Mutating a minibinder against the OCT domain of Obg

The target is the OCT domain of the GTPase Obg from Pediococcus pentosaceus.

Target sequence: YEFSSEKDFTIENIDDVWVIEGEKIEKLFKMTDTTHDESLLRFARQMRGMGIDDELRRLGARNGDSVQILDFVFEFVE

Starting minibinder: MSFRPLLGDESSDYSPEELLRRAKRLIRAYRRIVARYRGRRSERARRLIARVRRDYARRAGPDAVPLLDR

Modelled complex:
């Protein structure tokens, strides 16, 4: 089975940074209070639930790679 | 598996050398994006550079920030 037929996001590697964009991601970001760390952690968990870390692994991401989601940078942990 | 904040989480156990290396690598990557792209992507990259510098200053101390430029 290929899950790529349902794409809520795109992933691009730009100079060793995994850049993630998507309409659904932008909607969820608008609902996130970026002044609180707990809310940012919840946002990151929502992105993981969308299958972003699975897709990153498929594309070759490794432990410690930088992942940019909109205006935020996270560390990929495998 | 999970994501975790880069440079912004006190629970990180990076050595000072590792923290500097990671911050410089991110800034270099975003500077390339600023140089290559225009509009929203370039503006976002500029904001991310500022965020990385601020988080580094918080983690390593403000006196360490000039190391990012060396």
């Amino acid at each position: 089975y290929e899950f790529s037929s349902e794409k809520d996001f795109t992933i691009e590697n730009i100079d060793d940074v995994w850049v993630i964009e998507g309409e659904k991601i932008e909607k969820l970001f608008k609902m996130t209070d970026t002044t609180h760390d707990e809310s940012l952690l919840r946002f990151a968990r929502q992105m993981r639930g969308m299958g972003i870390d699975d897709e990153l692994r498929r594309l070759g991401a490794r432990n410690g790679d930088s992942v940019q989601i909109l205006d935020f940078v996270f560390e990929f942990v495998e | 598996m999970s994501f975790r904040p880069l440079l912004g989480d006190e629970s990180s156990d990076y050595s000072p050398e590792e923290l500097l290396r990671r911050a410089k690598r991110l800034i270099r990557a975003y500077r390339r994006i600023v140089a290559r792209y225009r509009g929203r992507r370039s503006e976002r990259a500029r904001r991310l550079i500022a965020r990385v510098r601020r988080d580094y200053a918080r983690r390593a101390g403000p006196d360490a920030v000039p190391l990012l430029d060396r």

Every structure and binding effect described here is predicted by computation, not measured.

How does F3W/R44L/L48F compare with the starting design, the current lead? The binder's Phe3 nestles among the target's Ala44, Leu56, Val67, Phe74 and Phe76. Binder Arg44 forms a salt bridge with target Asp71, and binder Leu48 lies against target Gln68, Asp71, Phe72 and Val73.

The mutant is a poorer predicted binder, with no reliable placement on the target. Larger rings may crowd position 3 or 48, but the mutations cannot be judged separately.

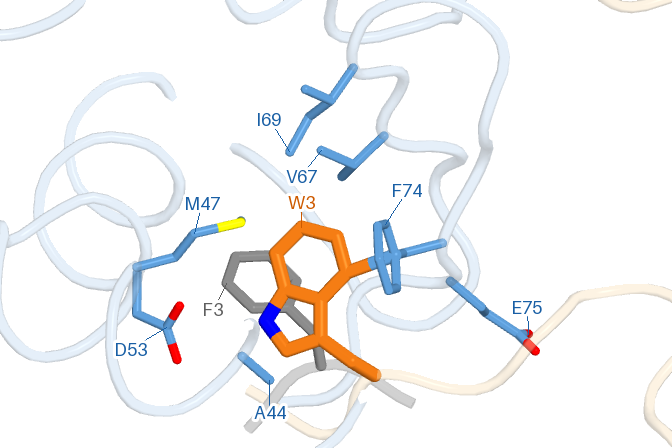
F3W near the target's Ala44, Met47, Val67 and Phe74, with the old side chain gray, the new one orange and target residues blue. Each close-up shows one of several predicted models, with close polar atoms joined by dashes; the text counts only contacts that most of the models share.

What does L26K/R32Q/R47K do? In the binder's first helix, Leu26 touches target Val73 and Arg32 pairs with target Asp15; in the second, Arg47 pairs with target Asp71.

It underperforms in silico, and its docking is uncertain. Putting a charge beside valine or removing one beside aspartate could each be costly.

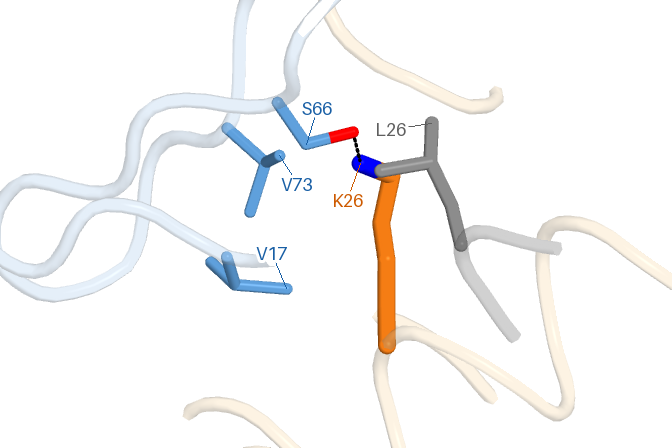
L26K with the target's Val17, Ser66 and Val73.

What happens with R4M alone? Arg4, on the binder's strand, holds target Glu75 through both backbone hydrogen bonding and a salt bridge, and touches target Val77.

This mutant is predicted to bind worse and yields no dependable complex. Methionine keeps the backbone groups but is neutral, suggesting that the charge helps secure the strand pairing.

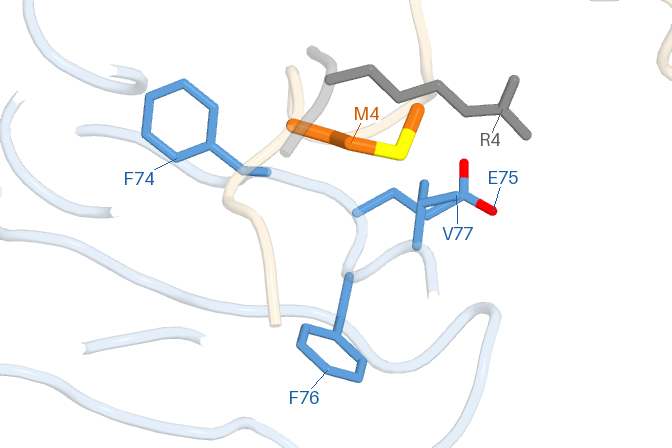
R4M, overlaid on the earlier pose, with the target's Phe74, Glu75, Phe76 and Val77.

How does L48I fare? Leu48, in the binder's second helix, rests against the target's Gln68, Asp71, Phe72 and Val73.

It outperforms the starting design in silico and becomes the current lead. Ile48 keeps those neighbors except Phe72. Elsewhere, binder Leu6 gains target Glu75 and binder Ile33 gains target Asp15, while binder Met1 eases off target Val77 and binder Arg41 loses its bridge to target Glu21. Branching nearer the backbone may seat the helix differently, though the contacts do not clearly explain the gain.

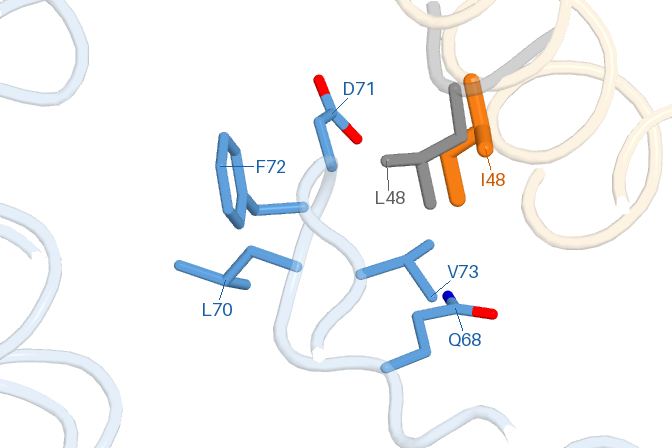
L48I with the target's Gln68, Asp71, Phe72 and Val73.

What follows from F3Y/Y30I/R51Y? Binder Phe3 fills a largely hydrophobic target pocket that includes Met47, Ile52 and Leu56. Binder Tyr30 covers target Val17 and Val73 and hydrogen-bonds to target Gln68. Binder Arg51 lies along target Phe72, hydrogen-bonding to the backbone of target Asp71.

The result is a far poorer predicted binder whose position is unresolved. Burying a hydroxyl at position 3 is one possible cost; losing the broad ring at 30 is another.

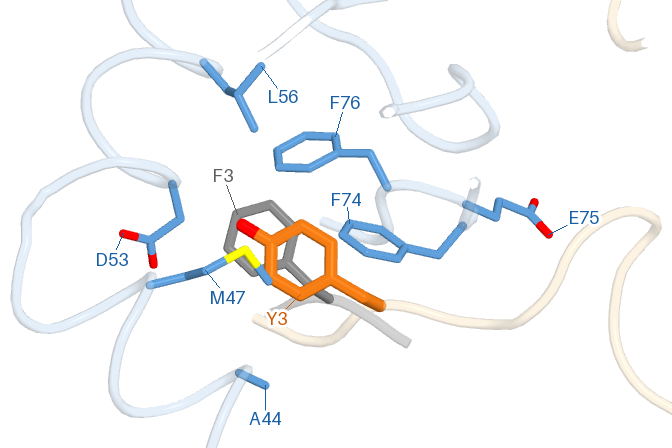
F3Y with the target's Ala44, Met47, Leu56, Phe74 and Phe76.

Where does R4Q/R36Y/R41E stand? These binder arginines form salt bridges with the target's Glu75, Asp15 and Glu12, respectively.

It is predicted to bind much worse, and no trustworthy arrangement emerges. All lose their positive charge, and Glu41 would face another acid, so poorer charge matching is the likely cause.

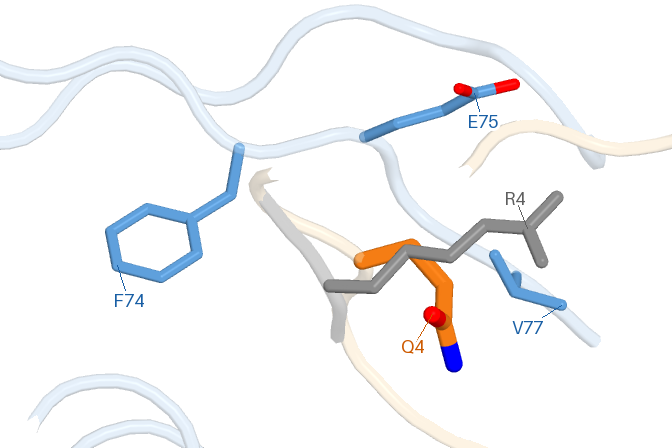
R4Q with the target's Phe74, Glu75 and Val77.

What about M1I? In the current lead, the binder's first residue only grazes the target's Arg48 and Val77.

The mutant underperforms badly in silico, without a credible docked structure. Such faint contacts do not explain so large a drop.

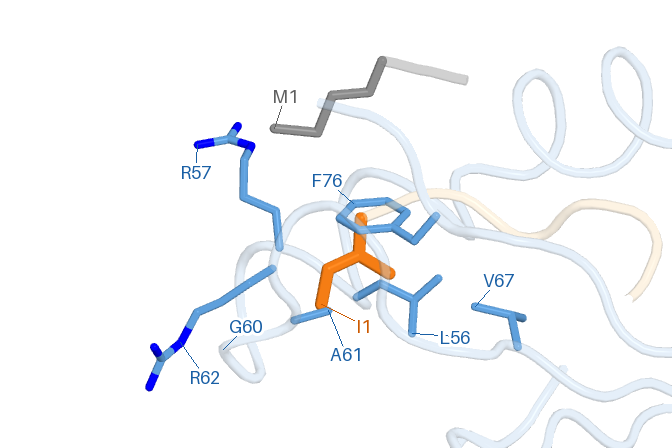
M1I, overlaid on the earlier pose, with the target's Leu56, Arg57, Val67 and Phe76.

How does L6K/I33V/R41I compare? Just past the binder's strand, Leu6 touches target Glu75. Binder Ile33 meets target Ile14 and Asp15, while binder Arg41 bridges to target Glu12 and touches Ile14.

It is a much poorer predicted binder and cannot be placed reliably. Lysine might complement Glu75, but any benefit could be outweighed by lost hydrophobic surface and the missing Glu12 bridge.

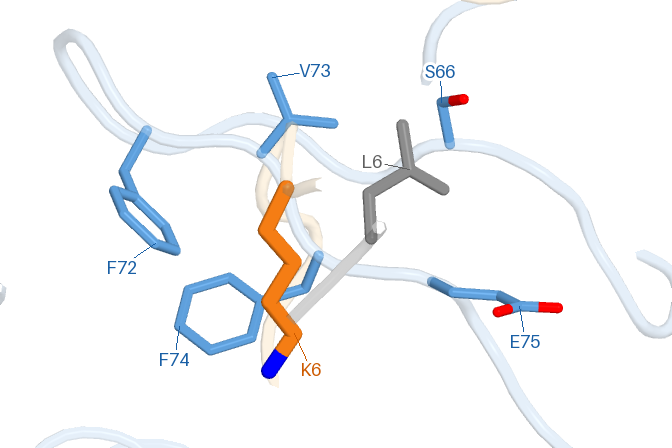
L6K, overlaid on the earlier pose, with the target's Val73, Phe74 and Glu75.

What is the effect of F3Y/D9H/I48K? The binder's Phe3 occupies the hydrophobic pocket, its loop residue Asp9 touches target Asp37, and its Ile48 meets target Gln68, Asp71 and Val73.

Binding is predicted to be far worse, and the binding mode is unclear. Both nonpolar side chains become more polar, which may make burial harder. Tyr3 is suspect again, but has not been tested alone.

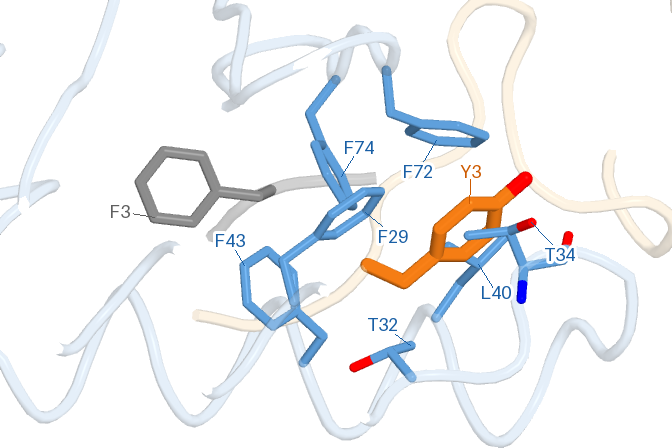
F3Y, overlaid on the earlier pose, with the target's Phe29, Leu40, Phe43, Phe72 and Phe74.

How does P5L/R22K/R32A turn out? Pro5, on the binder's strand, sits against target Leu40. Binder Arg22 pairs with target Glu75, and binder Arg32 with target Asp15 and Asp16.

It falls far below the current lead in silico, with no convincing complex. Leucine gives up proline's backbone rigidity and alanine cannot form salt bridges; either could contribute.

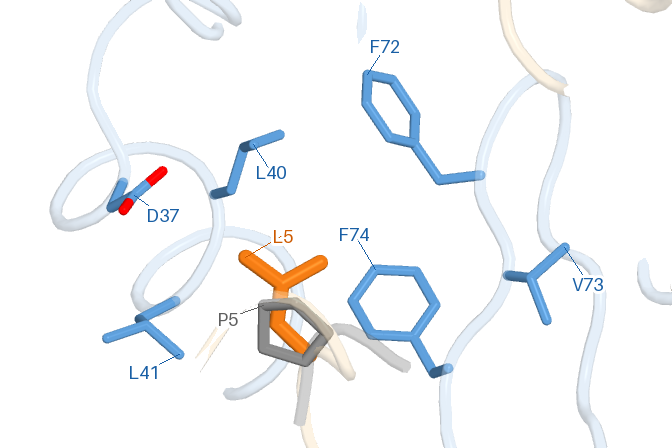
P5L with the target's Leu40, Leu41, Phe72 and Phe74.

What does R44I do by itself? The binder's Arg44 touches Leu70 and forms a salt bridge with Asp71, both in a target loop.

The mutant is predicted to bind about as well, and the current lead stays. Ile44 still touches Asp71 without any charge pairing. The bridge seems dispensable, perhaps because binder Arg47 can serve the same aspartate.

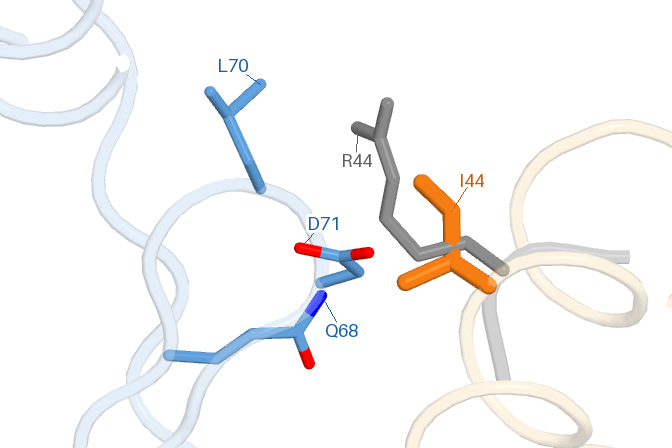
R44I with the target's Gln68, Leu70 and Asp71.

And R32L by itself? The binder's Arg32 reaches from the first helix to form salt bridges with the target's Asp15 and Asp16.

This is a far poorer predicted binder, with no settled pose. Leucine cannot complement this acidic patch, an explanation that also fits the earlier glutamine and alanine mutants.

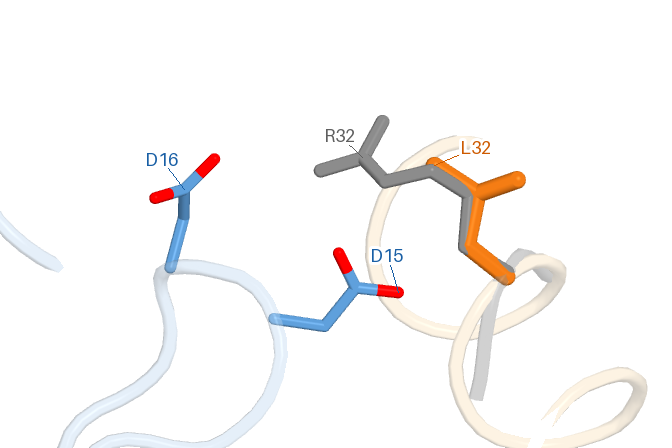
R32L, overlaid on the earlier pose, with the target's Asp15 and Asp16.

What happens with R22F? Arg22, also in the binder's first helix, makes a salt bridge with target Glu75.

It performs about the same in silico and is not carried forward. Phe22 only brushes Glu75, and binder Arg4 loses contact with target Val77. Arg4 still pairs with Glu75, which may make Arg22 redundant.

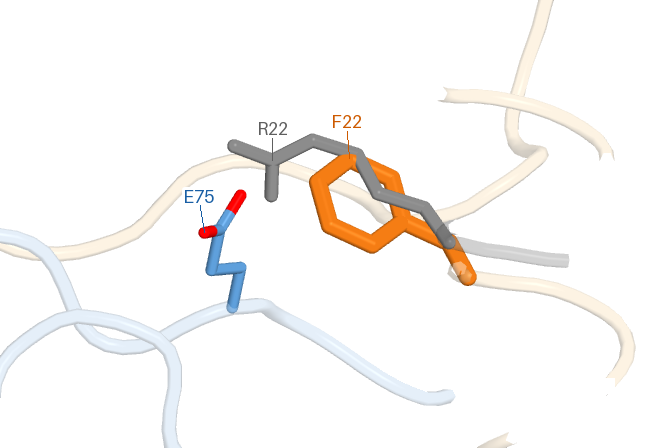
R22F with the target's Glu75.

How does A29G/R32M/R51M fare? Binder Ala29 skims target Asp15 and Val17, binder Arg32 pairs with target Asp15 and Asp16, and binder Arg51 contacts target Phe72 and the Asp71 backbone.

It is predicted to bind far worse, and its placement is doubtful. Losing Arg32 could suffice, as R32L suggests, though glycine may also loosen the helix and Met51 lacks arginine's hydrogen-bonding tip.

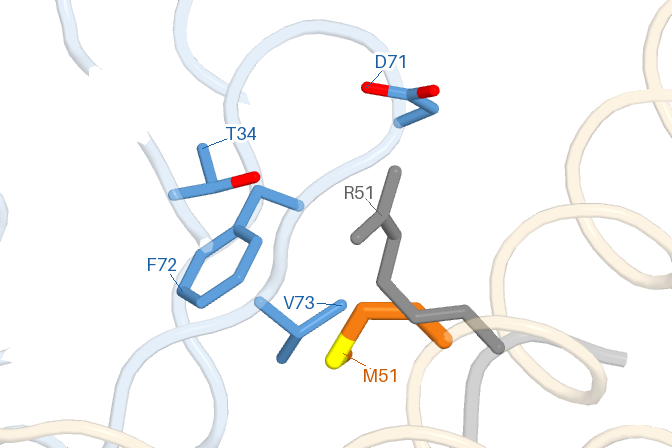
R51M with the target's Thr34, Asp71, Phe72 and Val73.

What comes of L6F/R54E/D63E? Binder Leu6 touches target Glu75, while Arg54 and Asp63, in the binder's second and third helices, have no lasting contact with the target.

The mutant is a far better predicted binder and becomes the current lead. Phe6 lies across the target's Val73, Phe74 and Glu75 and forms a backbone hydrogen bond with Val73, apparently extending the strand pairing. Neither new glutamate engages the target steadily. Phe6 is therefore the likeliest contributor, although the glutamates could act through the binder's fold or charge.

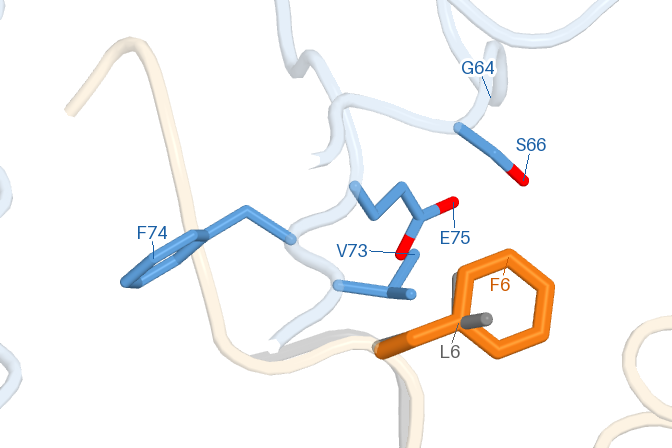
L6F with the target's Ser66, Val73, Phe74 and Glu75.

Where does R40E/I48L/P66A stand? Binder Ile48 touches target Gln68 and Asp71, whereas the binder's Arg40 and Pro66 make no consistent target contact.

It underperforms by a wide margin in silico and has no dependable pose. Restoring leucine reverses an earlier gain, but added negative charge near an acidic target or an altered third helix may also matter.

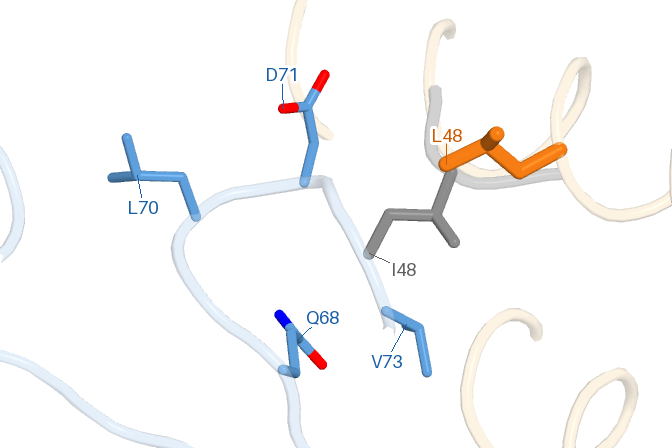
I48L with the target's Gln68, Leu70, Asp71 and Val73.

What does R25Y/Y30F/R47K do? Binder Arg25 hydrogen-bonds to the backbone of target Gly64. Binder Tyr30 contacts target Val17, Gln68 and Val73, hydrogen-bonding to Gln68, and binder Arg47 pairs with target Asp71.

This mutant is predicted to bind better and takes over as the current lead. Tyr25 lightly touches target Ser66, Phe30 keeps the ring's contacts without the hydrogen bond, and Lys47 meets Asp71 without a salt bridge. The lost polar bonds seem expendable, and phenylalanine may suit the valines better, but the contacts do not identify the source of the gain.

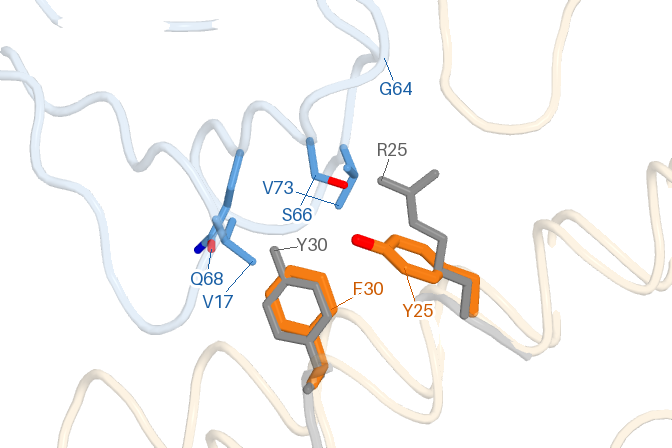
Y30F and R25Y with the target's Val17, Gly64, Ser66, Gln68 and Val73.

How does S2V/D9W/R36K compare? Binder Ser2 hydrogen-bonds to target Asp53 and pairs its backbone with target Val77. Binder Asp9 touches target Asp37, and binder Arg36 bridges to target Asp15.

It is a much poorer predicted binder, with no clear docking. Valine lacks serine's hydroxyl, tryptophan may crowd the loop and lysine has less reach than arginine; their shares are unknown.

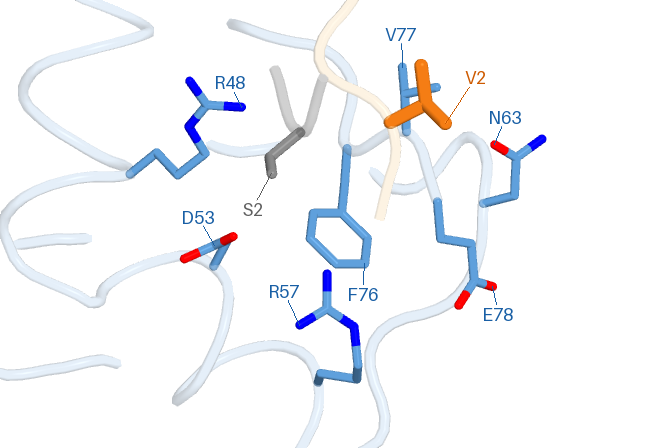
S2V, overlaid on the earlier pose, with the target's Arg48, Asp53, Arg57 and Val77.

The best design overall carries L6F/R25Y/Y30F/R47K/I48L's reverse, Ile48, together with R54E/D63E. It is predicted to bind far better than the starting design, with a confidently modelled interface.

Final sequence: MSFRPFLGDESSDYSPEELLRRAKYLIRAFRRIVARYRGRRSERARKIIARVREDYARRAGPEAVPLLDR

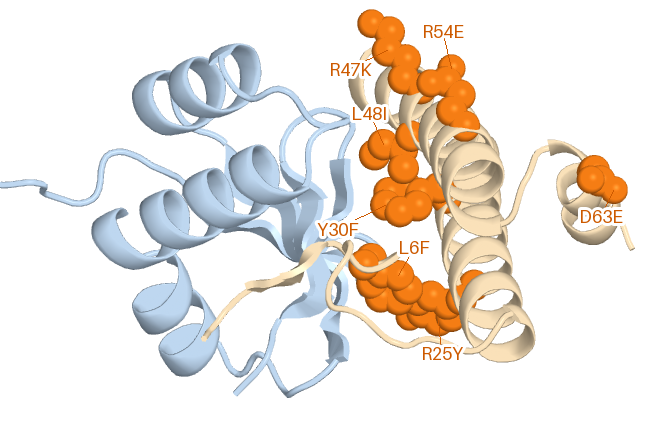
The final complex, with the target pale blue, the binder pale orange and side chains that differ from the start as orange spheres.

The predictions favor a binder whose residues 2 to 6 pair along the target's backbone from Val73 to Val77. That segment does best with Phe3 in the pocket lined by target Met47, Ile52, Leu56, Val67, Phe74 and Phe76, Arg4 beside target Glu75, and Phe6 across target Val73 to Glu75. From the binder's helices, the favored side chains are nonpolar Leu26 and Phe30 against target Val73, and Ile48 against target Gln68 and Asp71.

Positive charge is also favored near the target's Glu12, Asp15 and Asp16. Binder Arg41 and Arg36 make the salt bridges there in the final model; Arg32 shows no steady contact in it, but replacing it in earlier leads always accompanied a predicted loss. Binder positions 22 and 44 each tolerate a hydrophobic replacement. The predictions argue most directly against M1I and against removing the charge at 4 or 32. Larger or more polar side chains at 3, and lysine at 6, 26 or 48, also look unfavorable, though they appear only alongside other mutations.